The target is the PRC barrel domain of ribosome maturation factor RimM from Shewanella putrefaciens.

Target sequence: EDEFYWRDLIGCEVVNTTGYNMGIVDQIVETGSNDVLLVKANAKDSFGKVERMIPFVPEQFIKTVDVQGKQILVDWDPDF

Starting antibody Fv, numbered sequentially along each chain: VH: QVQLQESGPGLVKPSQTLSLTCSFSGFSLTTTRNLLGWIRQPSGKGLEWLAYIIGGDVAFYNPSLKSRLTISKDTSKNQVSLKITSVTAADTAVYFCARKGSGGKSYWGQGTLVTVSS VL: DIQMTQSTSSLSASVGDRVTITCRASQRIDNNLAWYQQKPGKAVKLLIYYANKLQSGVPSRFSGSGSGTDYTLTISSLQQEDFATYFCQQSLGFRFTFGQGTKLEIK

Co-folded model of the target and the binder:
């Protein structure tokens, strides 16, 4: 199966495909299905979110993971 | 305009599998902006979420019921279905299909009553 | 999951009264909160979304307020048709979680 390093994802900046900064990965949540990124939103989030839950689904929702650059590109609606 | 309509069997015998279908229009289930799922309400009781699909393929289940629930989609028919196995009288309820969209706005179907009885 | 608490299970009031119903979330939900009305044997009706936005077709006597974890539904002048149970529901994340409901009884 796909190898991932949960510890390496904590602290990554999450940016969506339109360039909006969704926040920082705070933890990975196991749900019994896909694991979920718990993304703590920035203090002045434009959509009023405190946090976002983004399913870790490669290709569909998670577009790229750059562990060295501490960035994850997602296809996710920031107002969801 | 978003519309949701539930259909179900009305009456199911104990130990059988309850199957429900939600027919929907006015949105696409396969986008990341749509969460579609099932909520139930036993007579005179509160509301209990059961299962949701997000993005067309990602399912989330109420942990207390997870072993008995399966949510699935038929994109060609604009339908989402829920199966509940091994039903008992405790599964008697009105079952609602509901959708969450952007901005936190939700849309609900009219509900369908399912009675579990011998 | 985010727990939603409606501390009052039933209220009695008279036609014309101003009624408030409260709802508290176990963590900040920052206006991701909806209010619903349900009459016996009827479908659930959305009243308020995003804490304070009135759904189309809902009478203006209904309003929502609050922020963070604490939210209030207000009926400014109670009408006979407002006899119902009212639920709050948080809409943050993937799951809808609900308050236990507050039954409004008209004296």
């Amino acid at each position: 199966e796909d190898e991932f390093y949960w510890r390496d994802l904590i602290g990554c900046e999450v940016v969506n495909t339109t360039g909006y900064n969704m926040g920082i990965v705070d933890q990975i949540v196991e749900t019994g299905s896909n694991d979920v990124l718990l993304v703590k939103a920035n203090a002045k989030d434009s959509f009023g979110k405190v946090e976002r839950m983004i399913p870790f689904v490669p290709e569909q929702f998670i577009k790229t993971v750059d562990v060295q650059g501490k960035q994850i590109l997602v296809d996710w609606d920031p107002d969801f | 305009q978003v519309q949701l309509q539930e259909s179900g069997p009305g009456l199911v015998k104990p130990s059988q599998t309850l199957s429900l279908t939600c027919s929907f229009s006015g949105f696409s289930l396969t986008t990341t902006r749509n969460l579609l799922g099932w909520i139930r309400q036993p007579s005179g009781k509160g509301l209990e979420w059961l299962a949701y699909i997000i993005g067309g393929d990602v399912a989330f289940y109420n942990p207390s019921l997870k072993s008995r629930l399966t949510i699935s989609k038929d994109t060609s028919k604009n339908q989402v279905s829920l199966k509940i196995t091994s039903v008992t009288a405790a599964d008697t309820a009105v079952y609602f299909c509901a959708r969450k969209g952007s901005g936190g706005k939700s849309y609900w179907g009219q509900g369908t009553l399912v009675t579990v009885s011998s | 999951d985010i727990q939603m608490t409606q501390s009052t299970s039933s209220l009695s009031a008279s036609v014309g009264d101003r009624v408030t119903i409260t709802c508290r979330a176990s963590q900040r939900i920052d206006n991701n909160l909806a209010w619903y009305q349900q009459k016996p044997g009827k479908a659930v009706k959305l009243l308020i979304y995003y804490a304070n936005k009135l759904q189309s077709g809902v009478p203006s006597r209904f309003s929502g307020s609050g922020s963070g974890t604490d939210y209030t539904l207000t009926i400014s002048s109670l009408q006979q048709e407002d006899f119902a149970t009212y639920f709050c529901q948080q809409s943050l994340g993937f799951r809808f979680t609900f308050g236990q409901g507050t039954k409004l009884e008209i004296k």

Every structure and effect on binding described here is a computed prediction rather than a measurement.

Problem: Heavy Gly101 makes no consistent contact with the target. Is the predicted effect of mutating heavy glycine 101 to arginine positive, negative, or null?

Solution: Slightly positive, so this candidate becomes the incumbent, the design on which further mutations are made. The arginine only grazes target Phe80. The benefit may be indirect, since contacts appear elsewhere, including a backbone hydrogen bond from heavy Tyr61 to target Ser33.

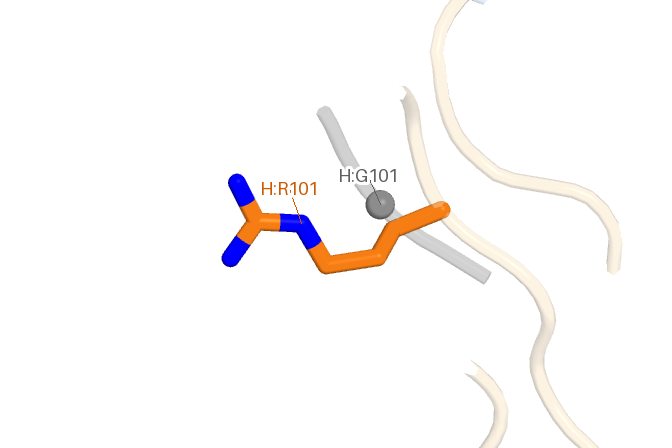
Heavy glycine 101 to arginine, old in gray and new in orange, with no target residue (blue in other close-ups) near enough to draw. These views use one predicted model apiece and draw its polar contacts as dashes; some don't hold up in repeat predictions, and the text doesn't count them.

Problem: Heavy Ile54 touches target Phe61 and Trp76, heavy Gly103 shares a backbone hydrogen bond with target Asp79, and light Asp30 lies near target Glu51. Does mutating heavy isoleucine 54 to methionine, heavy glycine 103 to lysine and light aspartate 30 to serine bring stronger predicted binding than the incumbent's?

Solution: Yes, and all three are kept. The methionine meets target Trp76 and Phe80. The lysine forms a salt bridge with target Asp79, touches Lys49 and hydrogen-bonds to the Phe47 backbone. The serine replaces a like-charge pairing with a hydrogen bond to target Glu51. Better charge matching probably contributes, though no single mutation can be credited.

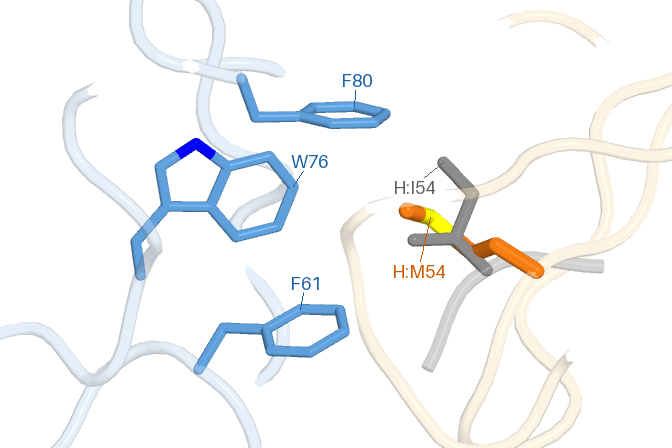
Heavy isoleucine 54 to methionine, with target Phe61, Trp76 and Phe80.

Problem: Light Gly93 just brushes target Thr31, Val36 and Met53. Rate light glycine 93 to alanine for predicted binding: helps, hurts, or neutral?

Solution: It helps, and joins the incumbent. The added methyl group rests against target Val29 and Val36, probably filling a small hydrophobic gap.

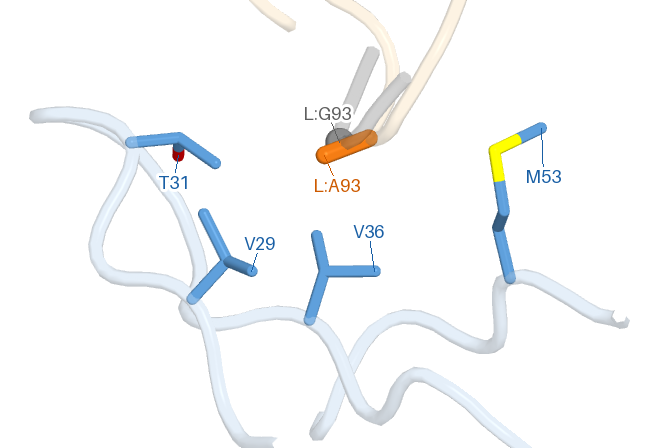
Light glycine 93 to alanine, with target Val29, Thr31, Val36 and Met53.

Problem: The backbone of heavy Gly55 hydrogen-bonds to target Gln60. Does heavy glycine 55 to tyrosine reduce modelled binding?

Solution: Yes, and the incumbent stays. The ring reaches target Phe61, but the Gln60 bond passes to heavy Gly56, and contacts elsewhere with target Phe80 and Met53 disappear. In this setting, making room for the ring seems to disturb the fit.

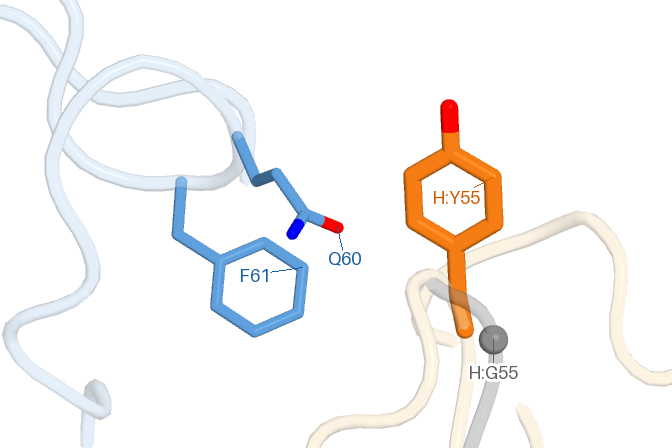
Heavy glycine 55 to tyrosine, with target Gln60 and Phe61.

Problem: Heavy Ser102 lies against target Asp79 and Phe80. With heavy serine 102 to glycine, is the candidate predicted to bind more tightly or more loosely than the incumbent?

Solution: Far more loosely, so it is dropped. Glycine only skims target Phe80, and heavy Lys103 loses its contacts, salt bridge included. Added flexibility may unsettle the loop that positions the lysine.

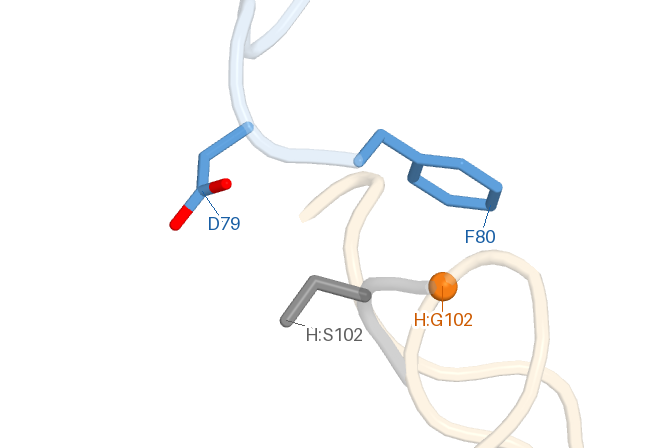
Heavy serine 102 to glycine, with target Asp79 and Phe80.

Problem: Light Phe94 nestles among target Val36, Met53, Pro55, Trp76 and Phe80. What is the expected affinity change for light phenylalanine 94 to leucine?

Solution: A large decrease, and phenylalanine stays. The candidate cannot be placed reliably on the target, so its contacts are unknown. Leucine probably lacks the size and flat aromatic face this hydrophobic patch favors.

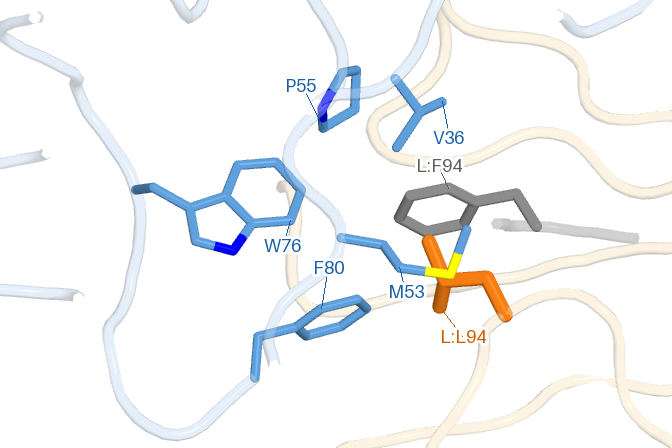
Light phenylalanine 94 to leucine, with target Val36, Met53, Pro55, Trp76 and Phe80.

Problem: Heavy Leu35 touches target Phe80, light Arg28 forms salt bridges with target Asp26 and Glu51, and light Asn32 touches target Met53. Is the predicted effect of combining heavy leucine 35 to methionine, light arginine 28 to aspartate and light asparagine 32 to tryptophan positive, negative, or null?

Solution: Strongly negative, and none is kept. No dependable binding arrangement emerges. Reversing a charge beside acidic residues and adding tryptophan's bulk are plausible causes, but the mutations cannot be separated.

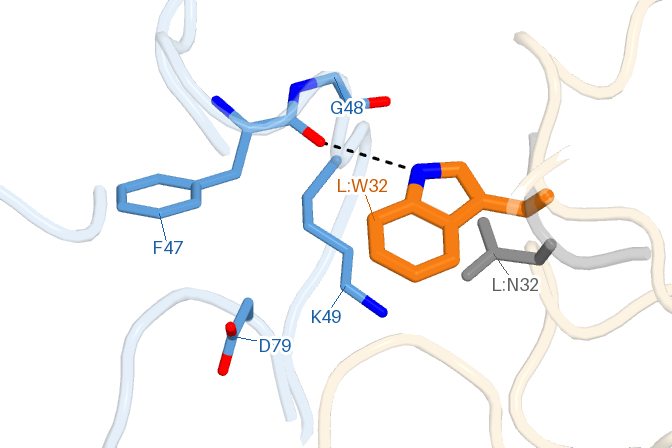
Light asparagine 32 to tryptophan, with the old binder overlaid on the new pose beside target Phe47, Gly48, Lys49 and Asp79.

Problem: Light Ala93 contacts target Val29 and Val36. Does light alanine 93 to methionine bring stronger computed binding?

Solution: No, it weakens, and alanine stays. Methionine additionally reaches target Leu38 and Met53, but light Asn32 loses Met53 and heavy Val58 loses target Val57. The longer side chain may push the interface out of register.

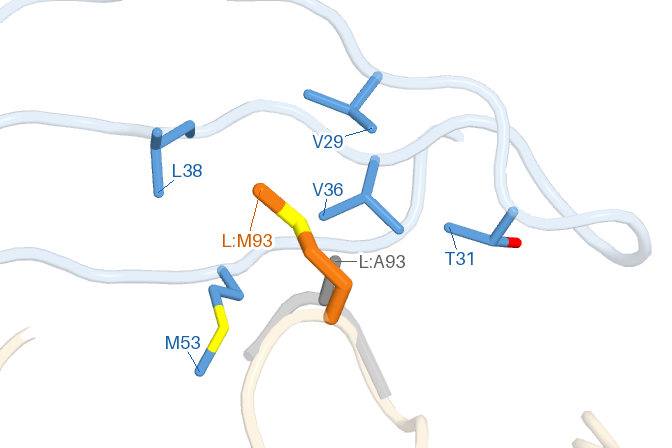
Light alanine 93 to methionine, with target Val29, Thr31, Val36, Leu38 and Met53.

Problem: Heavy Leu35 touches target Phe80, heavy Gly55 hydrogen-bonds to target Gln60, and heavy Phe60 rests on target Asn34 and Pro55. Rate heavy leucine 35 to valine, glycine 55 to leucine and phenylalanine 60 to alanine together: helps, hurts, or neutral?

Solution: The combination hurts predicted binding greatly and is discarded. The antibody sits differently, with the valine at target Thr31, the leucine at target Glu30 and the alanine lacking a stable partner. Shrinking two hydrophobic side chains may undermine the original placement, though the blame cannot be divided.

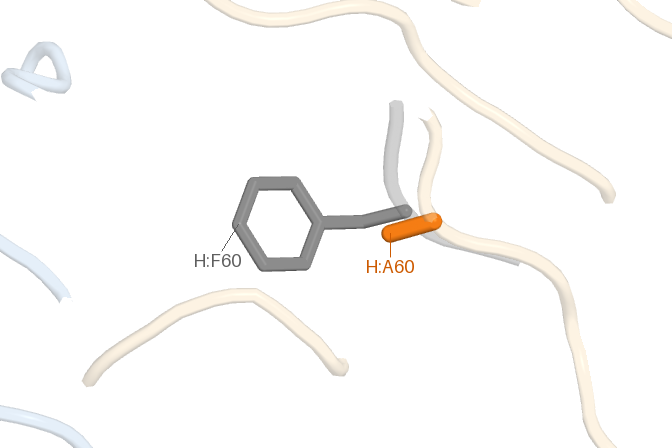
Heavy phenylalanine 60 to alanine, with the old binder overlaid on the new pose and no target residue near enough to draw.

Problem: Heavy Val58 touches target Val57 and Phe61, heavy Phe60 touches target Asn34 and Pro55, and light Tyr50 hydrogen-bonds to the target's Val50 backbone. Does combining heavy valine 58 to leucine, heavy phenylalanine 60 to serine and light tyrosine 50 to histidine reduce predicted binding?

Solution: Yes, sharply, and the incumbent stands. The modelled complex is too uncertain to show contacts. Both candidates lacking heavy Phe60 fare badly, which suggests that its ring matters, although neither isolates it.

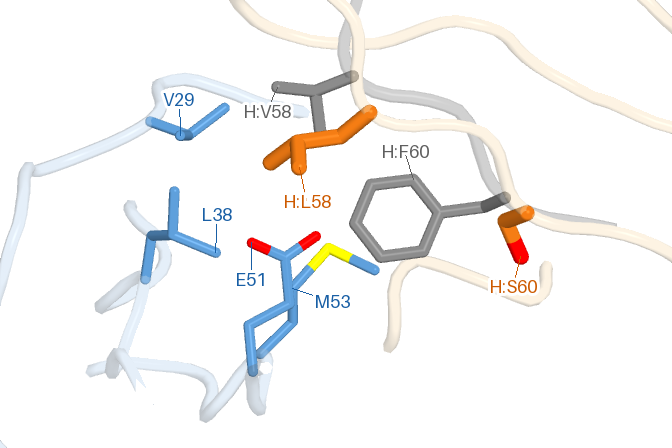
Heavy valine 58 to leucine and phenylalanine 60 to serine, with the old binder overlaid on the new pose beside target Val29, Leu38, Glu51 and Met53.

Problem: Heavy Tyr61 hydrogen-bonds through its backbone to target Ser33. Is heavy tyrosine 61 to serine expected to make binding tighter or looser?

Solution: Neither; it is about the same, and the mutation is not kept. The serine only grazes target Ser33, but heavy Ala59 and Lys66 now hydrogen-bond to that residue, perhaps compensating.

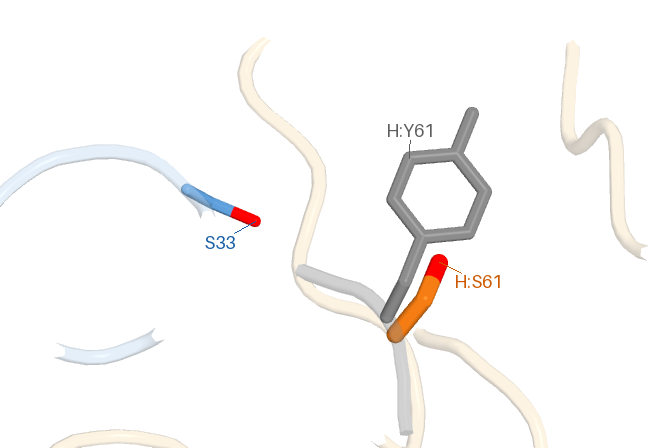
Heavy tyrosine 61 to serine, with target Ser33.

Problem: Light Arg95 leans on target Thr31. What is the expected affinity change for light arginine 95 to serine?

Solution: None to speak of, so arginine remains. The serine makes no lasting target contact, suggesting that the arginine's contact contributes little.

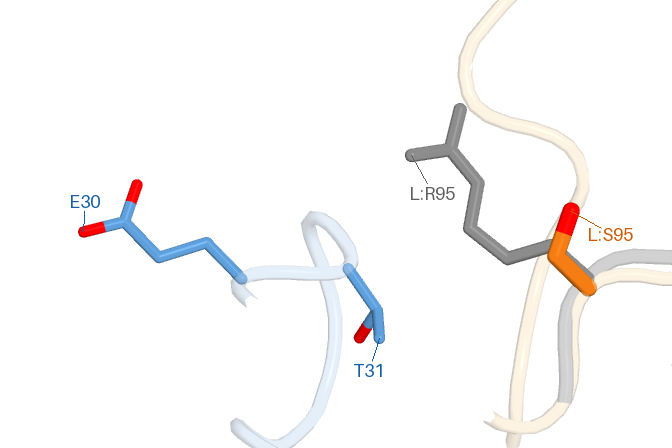
Light arginine 95 to serine, with target Glu30 and Thr31.

Problem: Light Ala93 sits against target Val29 and Val36. Is the effect of light alanine 93 to tyrosine on computed affinity positive, negative, or null?

Solution: Negative, and alanine stays. Tyrosine touches target Val29, Leu38 and Met53 but gives up Val36, and light Asn32 again loses target Met53. Like methionine, it appears too large for this space.

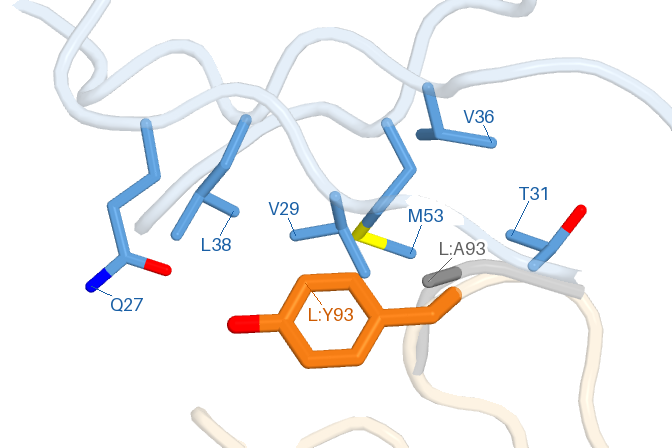
Light alanine 93 to tyrosine, with target Gln27, Val29, Thr31, Val36, Leu38 and Met53.

Problem: Heavy Tyr61 has its backbone hydrogen bond to target Ser33. Does heavy tyrosine 61 to threonine bring stronger predicted binding?

Solution: No; the candidate roughly matches the incumbent and is set aside. Threonine scarcely reaches target Ser33, and heavy Ala59 again takes over the bond. The tyrosine ring appears dispensable.

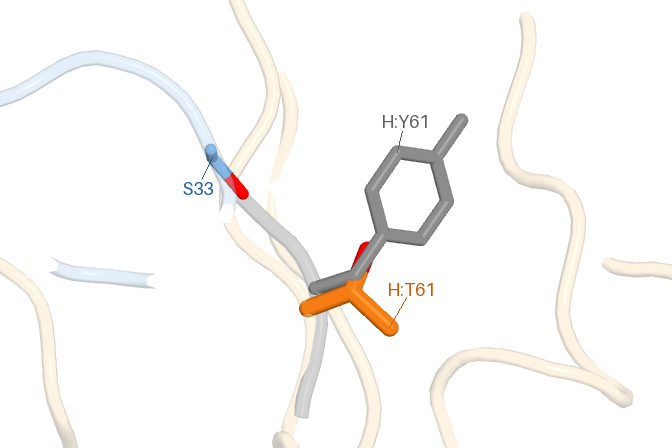
Heavy tyrosine 61 to threonine, with target Ser33.

Problem: Heavy Arg33 lies against target Asp77 and forms a salt bridge with it. Rate heavy arginine 33 to tyrosine for modelled binding: helps, hurts, or neutral?

Solution: It helps slightly and is kept. Tyrosine hydrogen-bonds to the backbone of target Asp75 and Asp77 and presses against Trp76, Asp77 and Phe80. Aromatic packing and these bonds seem to just outweigh the lost salt bridge.

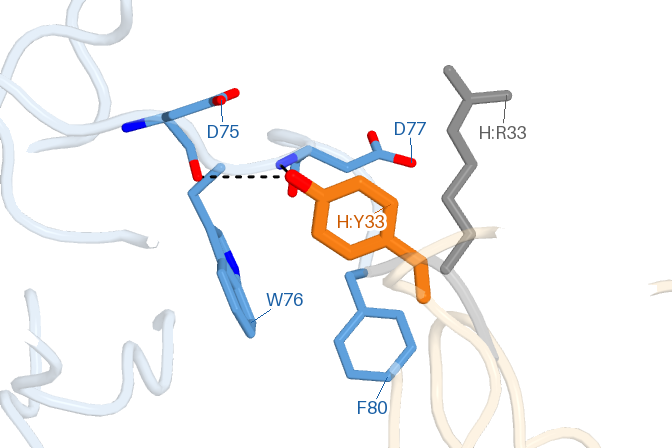
Heavy arginine 33 to tyrosine, with target Asp75, Trp76, Asp77 and Phe80.

Problem: Heavy Gly55 still hydrogen-bonds to target Gln60. With heavy Tyr33 now present, does heavy glycine 55 to tyrosine reduce predicted binding?

Solution: No, binding holds about level, and glycine stays. This time the tyrosine keeps the backbone bond while touching target Gln60 and Phe61, though heavy Tyr33 loses its bond to target Asp75. The cost of a ring here apparently depends on its surroundings.

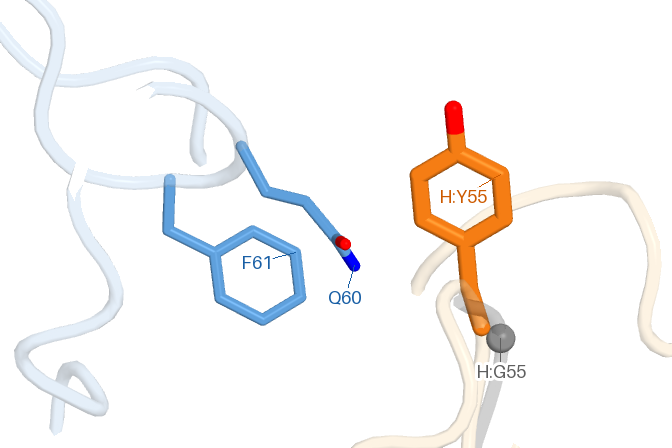
Heavy glycine 55 to tyrosine, with target Gln60 and Phe61.

The best design carries heavy Tyr33, Met54, Arg101 and Lys103 with light Ser30 and Ala93. It is predicted to bind far better than the start, with moderate confidence in the modelled interface.

Final sequence: VH: QVQLQESGPGLVKPSQTLSLTCSFSGFSLTTTYNLLGWIRQPSGKGLEWLAYIMGGDVAFYNPSLKSRLTISKDTSKNQVSLKITSVTAADTAVYFCARKRSKGKSYWGQGTLVTVSS VL: DIQMTQSTSSLSASVGDRVTITCRASQRISNNLAWYQQKPGKAVKLLIYYANKLQSGVPSRFSGSGSGTDYTLTISSLQQEDFATYFCQQSLAFRFTFGQGTKLEIK

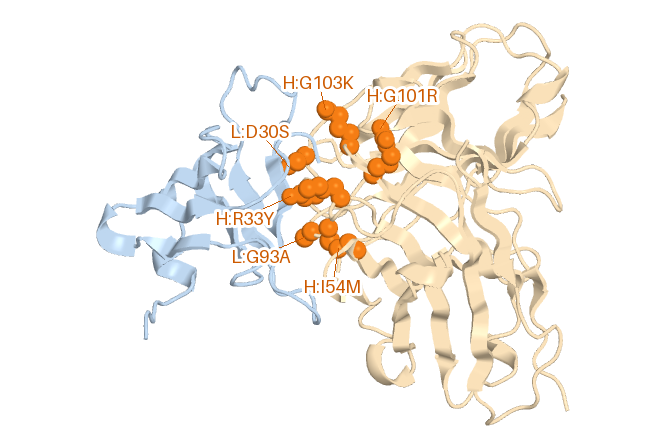
The final complex, with the target pale blue, the binder pale orange and side chains that differ from the start as orange spheres.

The predictions favor a hydrophobic center built on aromatic light Phe94, which meets target Val36, Met53, Pro55, Trp76 and Phe80. Beside it, light position 93 does best with alanine's small nonpolar side chain. Tyrosine at heavy 33 modestly improves the fit along the target's C-terminal segment. On evidence from combined mutations only, the predictions also favor keeping hydrophobic heavy Leu35, Met54, Val58 and Phe60, a positive charge at heavy 103 facing target Asp79, and a neutral hydrogen-bonding residue at light 30 facing target Glu51.

Heavy 61 and light 95 tolerate small polar replacements, while tyrosine at heavy 55 is neutral at best. The predictions argue against bulk at light 93, glycine at heavy 102, loss of the ring at light 94 and, more tentatively, acidic side chains near target Glu51.